# Fitting a Helical Minibinder to Glycine Cleavage System Protein H

How can a small protein grip a hydrophobic patch surrounded by negative charge? Covering nonpolar side chains is favorable, but taking water away from nearby carboxylates and backbone groups is costly unless they find new partners. That was the problem posed by this site on glycine cleavage system protein H from Poribacteria bacterium.

The target sequence: MQLLSGIKYTKTHEWIIVTDEINWIATMGIAERVQLIHGDIVFIEMAVIGDEFEAEEIIGQINVVSGETIPIHIPVTGEVIEINELIEENVDVINQSPEGDGWVLKIAFESSVEFESLMDQDDYDMYEEDSDLDPEYLDDDEYDE

The starting minibinder, 63 residues long: SKREKLERLIRQFRSMVRYFLNELEELIENGEATEETIDEVLENLEANSDFVIQRFKEIAEEQ

Predicted starting complex, target first:
Amino acid sequence: MQLLSGIKYTKTHEWIIVTDEINWIATMGIAERVQLIHGDIVFIEMAVIGDEFEAEEIIGQINVVSGETIPIHIPVTGEVIEINELIEENVDVINQSPEGDGWVLKIAFESSVEFESLMDQDDYDMYEEDSDLDPEYLDDDEYDE
Amino acid sequence: SKREKLERLIRQFRSMVRYFLNELEELIENGEATEETIDEVLENLEANSDFVIQRFKEIAEEQ
């Protein structure tokens, strides 16, 4: 009854895809939109192999060219089982192939429900179009009671 | 462990410096290496390097 197919995205701009349905292993990375909004990624600090996290926990951070730091969240509950060695030799792999060779971690995950609850590509595309208009707008006409 | 944190930081710092060196090499290759474009790359490298240097100091000071 499980549907473990297709790339999924989080609201914090991580992508994830199941790459081994038999052993429940997923591959995750940083969505291309992060670099389109913030500039190229030049530094990444991630969890170590063997660390366990619950969905949405912060597991690392990136720095972009400007020096801004952006947190990375785990999309699903699981254990880090592999780190991409290509990125340690050349961080630019993330910028060149963010949703391919620029993958960051592999996760042994536990819940198909968590994975299926994430946004597919169509949902993610719609999600970010509205937010491009909103980040700098602060409306202070909420109540003050 | 502290050792593992430092080893990972060294690898990540090497990757970051390589990114900026590749940027300089591309400027040279494209005929775009001027005082201004080189300075911009070096300023960004310096800013990000300062961040990583501070991370080294923080790890070195852990109990």

All structures here were computed, and each outcome reflects a model's assessment of the interface, not a measurement.

At the start, two binder helices lay against the target's Val42, Phe43 and Val65. The first supplied Leu9, Gln12, Met16, Tyr19 and Phe20, and the second supplied Asn44, Asn48, Phe51 and Val52. Binder Arg11 and Arg55 formed salt bridges with target Glu88 and Glu45, respectively. Every mutation was made in the binder, and each variant was built on and compared with the best design so far, the reference.

## Phe51 to Lys

Changing Phe51 to Lys, in the second helix, was predicted to improve binding. The phenylalanine had rested against target Phe43 and Asn63. Lysine instead lay along Gly67, hydrogen bonding to its backbone and to Thr69, which suggests that this polar edge suited a flexible donor better than a ring. Binder Arg11, Gln12 and Asn48 also gained polar contacts. This variant became the reference.

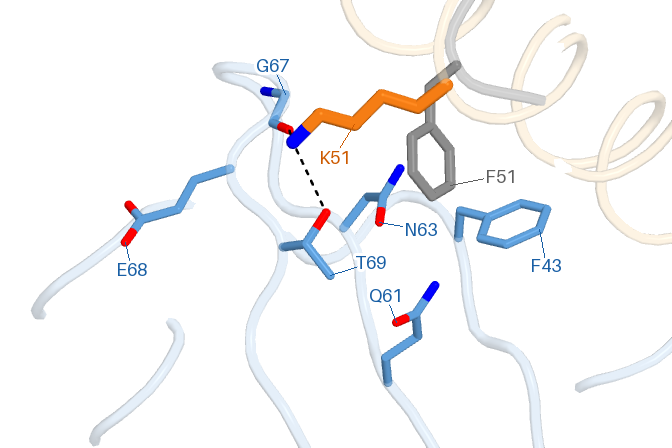
Phe51 to Lys, with the old side chain in gray, the new one in orange and target residues, including Phe43, Gly67 and Thr69, in blue. Dashes in these pictures mark polar contacts in a single prediction; the discussion ignores those that don't recur across predictions.

## Phe20 to Leu and Asn48 to Ser

With Phe20 to Leu and Asn48 to Ser, computed binding went down sharply. Phe20 had covered target Val42 and Val65, while Asn48 had hydrogen bonded to Asn63 and the backbone of Val64 and Val65. The variant could not be placed reliably on the target, so its contacts were unknown. Smaller side chains may have fallen short of these partners, but either mutation could have been responsible.

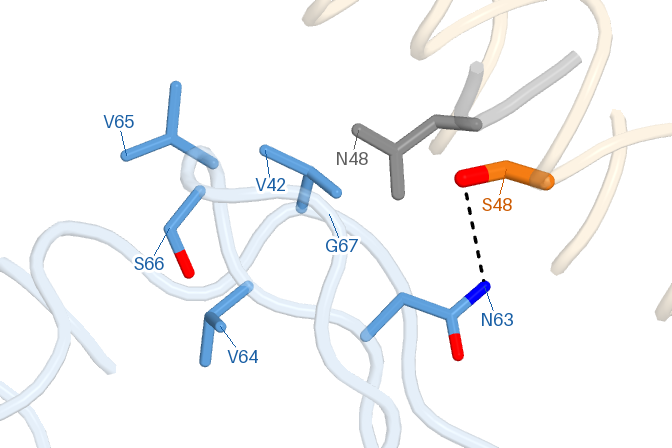
Asn48 to Ser beside target Asn63, Val64 and Val65.

## Gln12 to Ser, Phe13 to Asn, Arg18 to Lys and Asn44 to Asp

Together, Gln12 to Ser, Phe13 to Asn, Arg18 to Lys and Asn44 to Asp left computed binding about level. Ser12 kept a hydrogen bond to the target backbone at Ile44 but lost the one at Ile87, and Lys18 lost the one at Glu89. Contacts at binder positions 13 and 44 were unchanged. New backbone bonds from binder Arg8 may have offset the losses. The reference stayed.

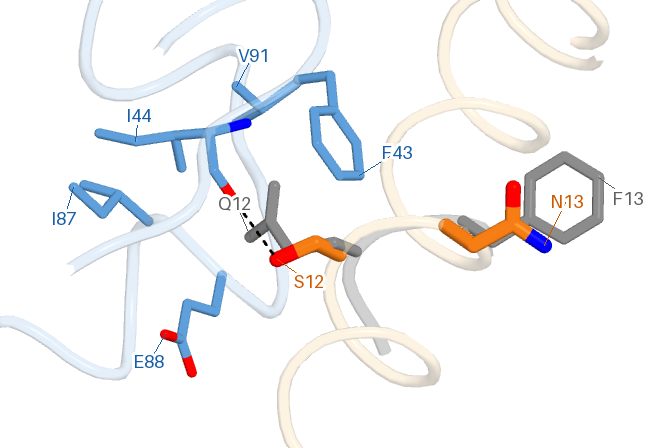
Gln12 to Ser and Phe13 to Asn near target Phe43, Ile44 and Ile87.

## Arg11 to Tyr and Ala47 to Gly

The pair Arg11 to Tyr and Ala47 to Gly was predicted to be harmless, but brought no gain and was not kept. Tyrosine gave up salt bridges to target Glu88 and Glu89, and glycine lost a faint contact with Ser66 and Gly67. Those bridges may have been worth little, as is common where water competes for the charges.

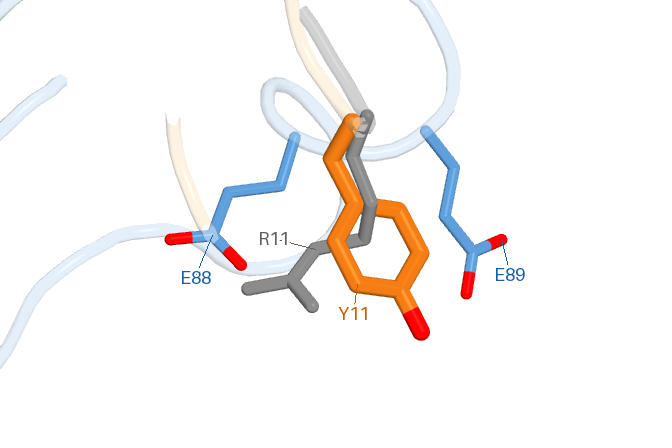
Arg11 to Tyr with target Glu88 and Glu89.

## Arg8 to His and Glu23 to Lys

The variant carrying Arg8 to His and Glu23 to Lys, both in the first helix, came out ahead in the prediction. In place of a salt bridge to target Glu88, histidine fitted against Glu45 and Glu88 and hydrogen bonded to Glu88 and the Ile44 backbone. Lys23 only grazed target Asp40, though reversing a negative charge near an acidic surface could have helped. The gain came even as binder Lys51 lost its bond to Thr69. Both mutations entered the reference, their separate shares unknown.

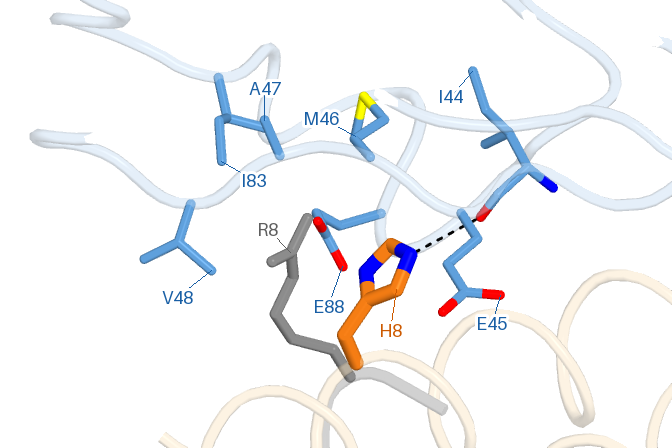
Arg8 to His among target Ile44, Glu45 and Glu88.

## Gln12 to Tyr, Ser15 to Asn, Lys51 to His and Val52 to Leu

Combining Gln12 to Tyr, Ser15 to Asn, Lys51 to His and Val52 to Leu was predicted to impair binding severely. Tyr12 lost glutamine's bonds to the target backbone at Ile44, Ile87 and Glu88, and Asn15 bonded to the backbone at Glu88 instead of Val91. His51 left target Gly67 for Phe43 and Asn63, much like the original phenylalanine, while Leu52 stayed on Phe43. Crowding at position 12 and loss of the helpful lysine were both plausible causes.

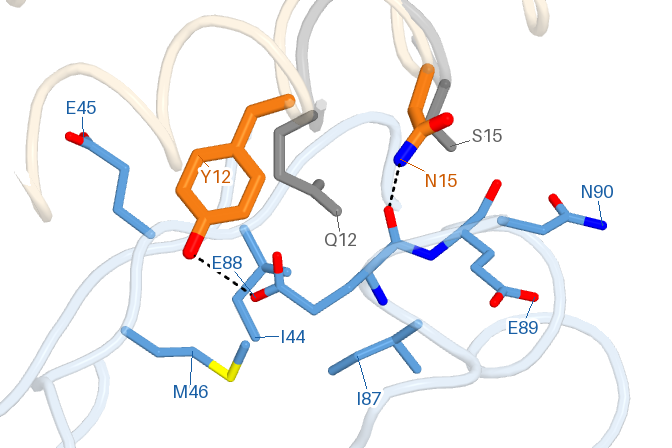
Gln12 to Tyr and Ser15 to Asn near target Ile44, Glu45 and Glu88.

## Arg18 to Asn

On its own, Arg18 to Asn made little difference to computed binding. The arginine had reached from the first helix to the backbone of target Glu89, whereas asparagine found no lasting partner. That hydrogen bond appeared dispensable, and the reference was unchanged.

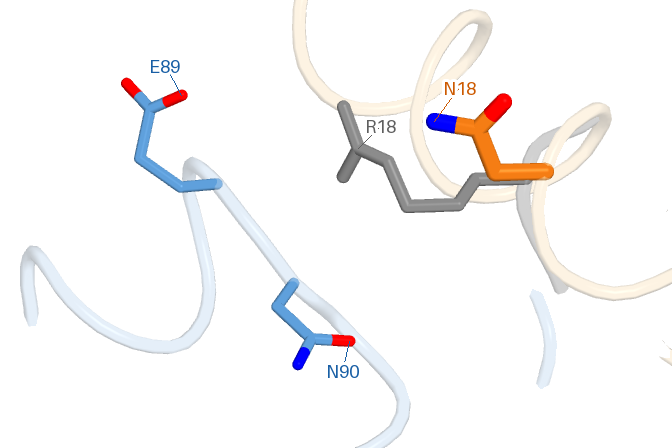
Arg18 to Asn with target Glu89 and Asn90.

## Lys23 to Arg and Arg55 to Gln

A variant with Lys23 to Arg and Arg55 to Gln was predicted to bind more weakly. Position 23 lost its light touch on target Asp40. At position 55, the salt bridge to target Glu45 became a hydrogen bond from a neutral side chain, and binder Leu9 also lost contact with Glu45. Weaker charge pairing was a likely explanation, although neither mutation was tested alone.

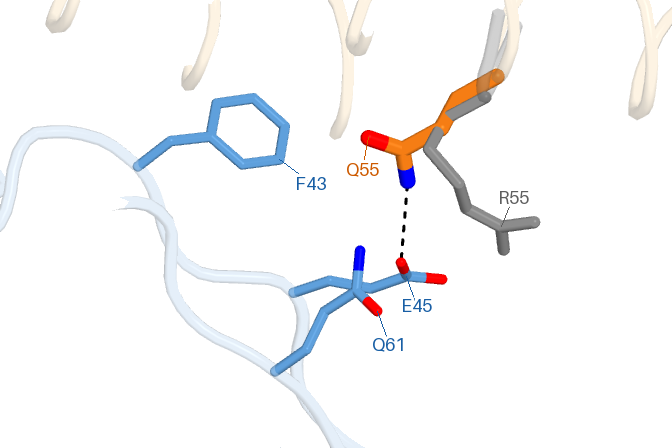
Arg55 to Gln beside target Phe43, Glu45 and Gln61.

## Val17 to Ile

The mutation Val17 to Ile was predicted to be harmless. Neither side chain at this first-helix position engaged the target consistently, so the extra carbon presumably had nothing to add. Valine stayed.

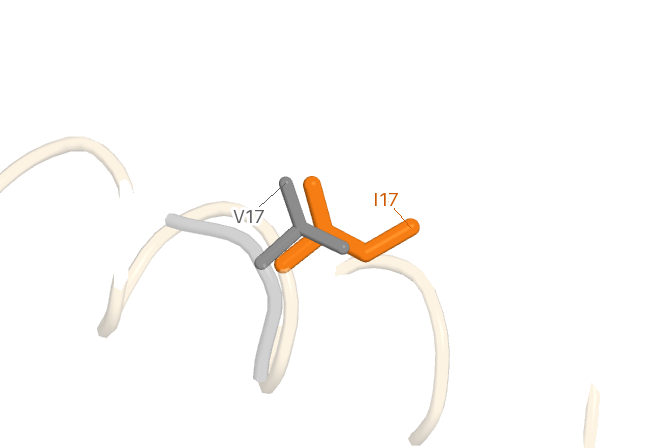
Val17 to Ile, with no target residue near enough to draw.

## Leu9 to Val and Arg18 to Ile

Computed binding held steady with Leu9 to Val and Arg18 to Ile. Valine lost target Glu45 but still met Phe43, and isoleucine gave up the backbone bond to Glu89. A smaller aliphatic group seemed sufficient against the target's ring. Neither mutation was carried forward.

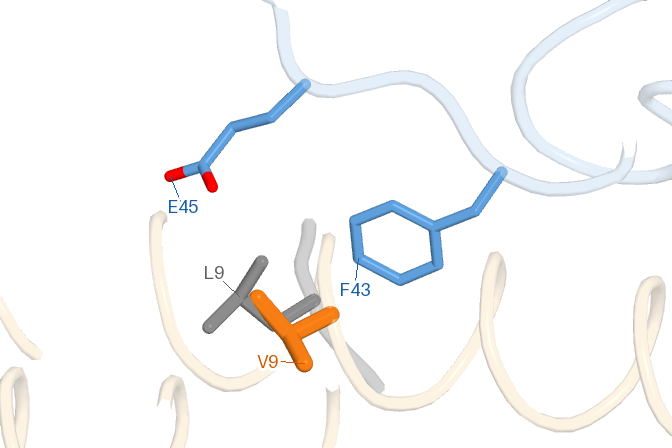
Leu9 to Val with target Phe43 and Glu45.

## Leu9 to Tyr, Gln12 to Asn, Arg18 to His and Tyr19 to Met

The set Leu9 to Tyr, Gln12 to Asn, Arg18 to His and Tyr19 to Met came out behind in the prediction. Tyr9 kept leucine's partners, but Asn12 lost backbone bonds to target Ile87 and Glu88, and His18 lost the one to Glu89. Met19, lacking a hydroxyl, gave up the hydrogen bond to target Asp40 and exchanged Val65 for Val91 and Asp92. That change may have mattered, but it could not be separated from the others.

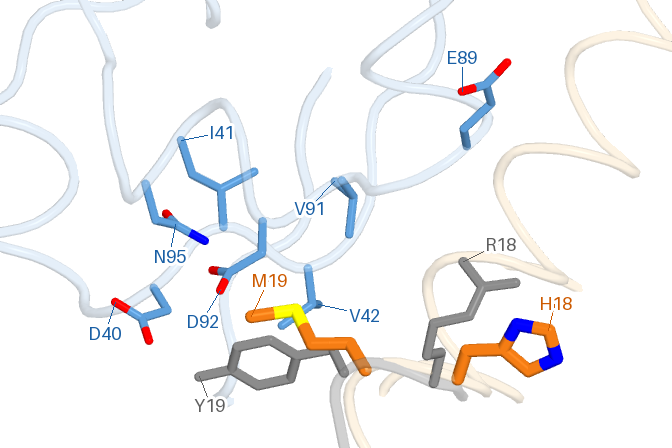
Tyr19 to Met and Arg18 to His near target Asp40, Val42, Glu89 and Asp92.

## Leu9 to Asn and Met16 to Leu

Pairing Leu9 to Asn with Met16 to Leu was predicted to be harmful. Both positions kept their target partners, Phe43 and Glu45 for one and Val42 and Phe43 for the other, so those contacts did not explain the result. A polar amide against the ring, or a branched replacement for flexible methionine, may have fitted less well.

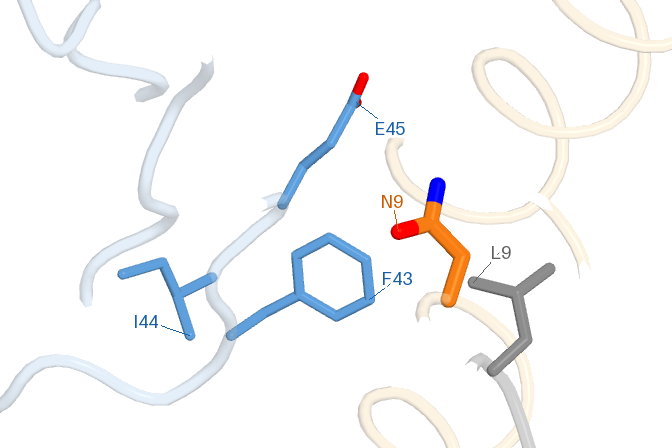
Leu9 to Asn beside target Phe43, Ile44 and Glu45.

## Glu62 to Leu

Changing Glu62 to Leu was neutral in the prediction and was not kept. The position sat in a loop at the binder's end, where neither residue made lasting contact with the target.

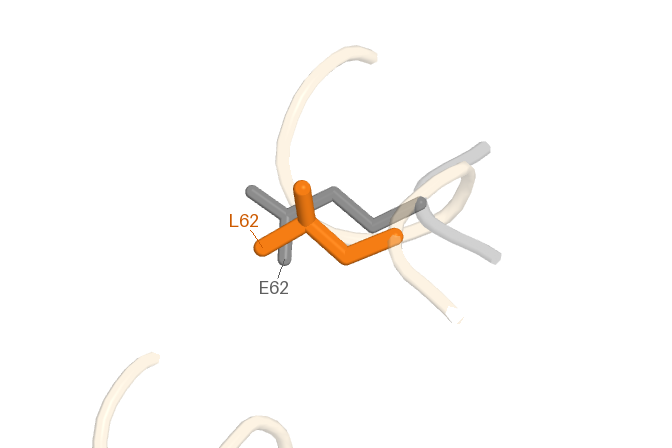
Glu62 to Leu, with no target residue within drawing distance.

## Gln12 to Gly, Glu32 to Asp, Glu46 to Gln and Ala47 to Val

With Gln12 to Gly, Glu32 to Asp, Glu46 to Gln and Ala47 to Val, the binder was predicted to bind more tightly. The contacts offered no clear reason. Glycine surrendered glutamine's backbone bonds and only brushed target Phe43 and Glu88. Binder positions 32 and 46 had no stable partners before or after, while Val47 skimmed target Ser66 and Gly67, and Lys51 settled against Gly67. Less bulk at position 12 or less negative charge might have helped. All four mutations passed into the reference.

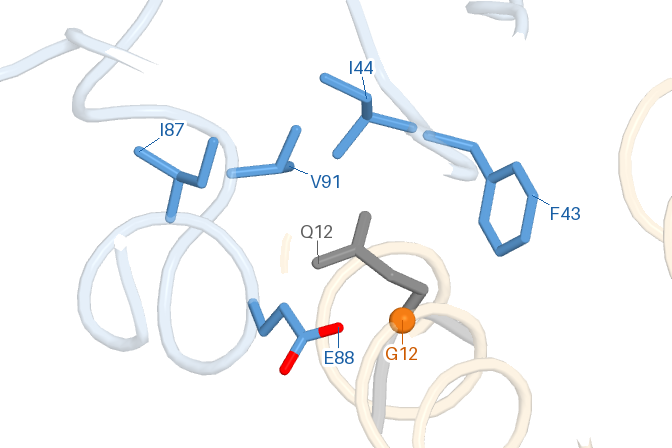
Gln12 to Gly among target Phe43, Ile44, Ile87 and Glu88.

## Lys5 to Pro and Leu9 to Ala

After Lys5 to Pro and Leu9 to Ala, computed binding went down. Proline lost a marginal contact with target Val48, and alanine scarcely reached Phe43, which binder Met16 also stopped covering. Exposing that ring could account for the decline, as could proline's tendency to disturb a helix.

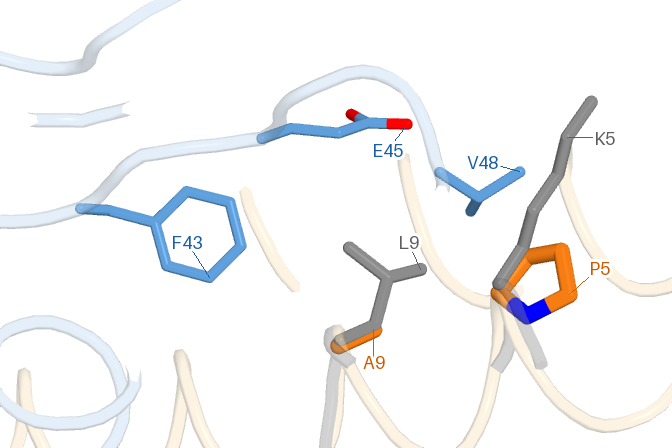
Leu9 to Ala and Lys5 to Pro with target Phe43, Glu45 and Val48.

## Met16 to Gln, Phe20 to Trp, Asn44 to Gly and Val47 to Ile

The combination of Met16 to Gln, Phe20 to Trp, Asn44 to Gly and Val47 to Ile was predicted to impair binding. Gln16 lost target Phe43 and Gly44 nearly lost Val65, although Trp20 reached Val65 as well as Val42. Ile47 remained peripheral. Binder Asn48 also lost its bonds to target Asn63 and Val64, so both nonpolar packing and hydrogen bonding may have suffered.

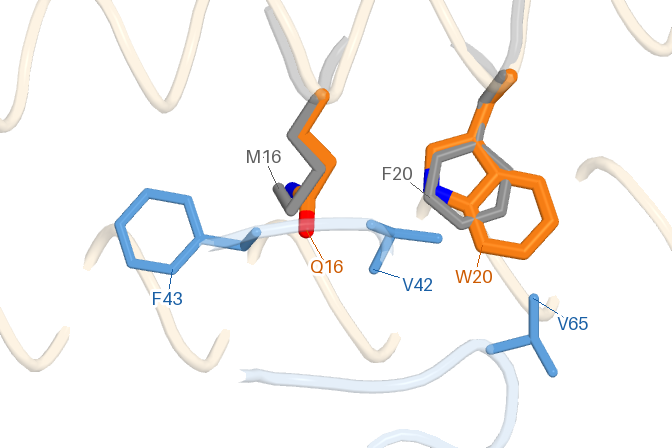
Met16 to Gln and Phe20 to Trp near target Val42, Phe43 and Val65.

## Ser15 to Ala

Trimming Ser15 to Ala was predicted to be harmless. A hydrogen bond to the backbone of target Val91 gave way to light contacts with Ile87, Glu88 and Val91, suggesting that the hydroxyl contributed little. The reference kept serine.

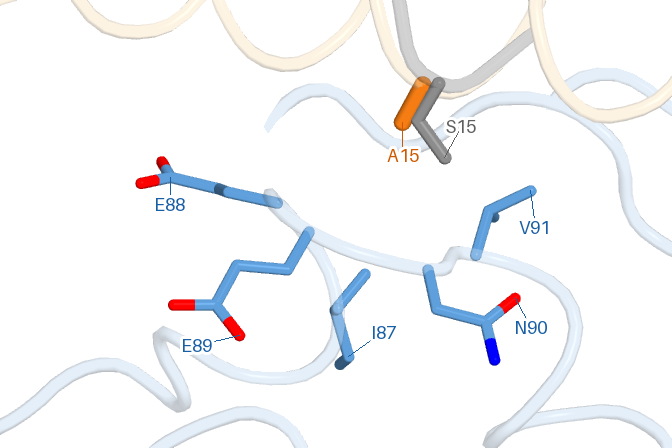
Ser15 to Ala beside target Ile87, Glu88 and Val91.

## What this target wants from a binder

The best design carried Arg8 to His, Gln12 to Gly, Glu23 to Lys, Glu32 to Asp, Glu46 to Gln, Ala47 to Val and Phe51 to Lys. It came out far ahead of the start in the prediction, with a confidently modelled interface.

Its sequence: SKREKLEHLIRGFRSMVRYFLNKLEELIENGDATEETIDEVLENLQVNSDKVIQRFKEIAEEQ

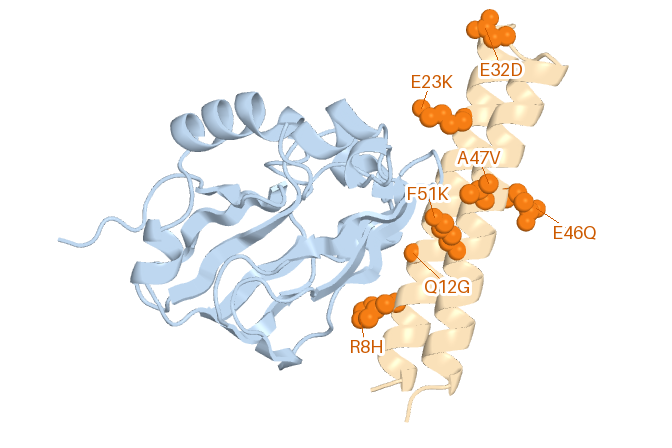
The final complex, with the target in pale blue, the binder in pale orange and side chains that differ from the start as orange spheres.

The predictions favored nonpolar cover for target Val42 and Phe43, supplied by binder Leu9, Met16, Phe20 and Val52, with valine tolerated at position 9. Around it they favored polar partners: binder Tyr19 for target Asp40, Asn48 for Asn63 and the adjoining backbone, His8 for Glu88, Arg55 for Glu45 and Lys51 for the Gly67 backbone. Only the benefit of Lys51 was isolated, and the rest was inferred from contacts and combined mutations. The hydrogen bonds from binder positions 15 and 18 appeared optional, as did the salt bridges from position 11.

The predictions disfavored variants that included a bulky ring at binder position 12, a polar or tiny residue at 9, a replacement for Met16 or Tyr19, a neutral residue at 55, or smaller side chains at 20 and 48 together. Overall, they favored keeping the hydrophobic patch covered while offering hydrogen bond donors and well-placed positive charge to its rim.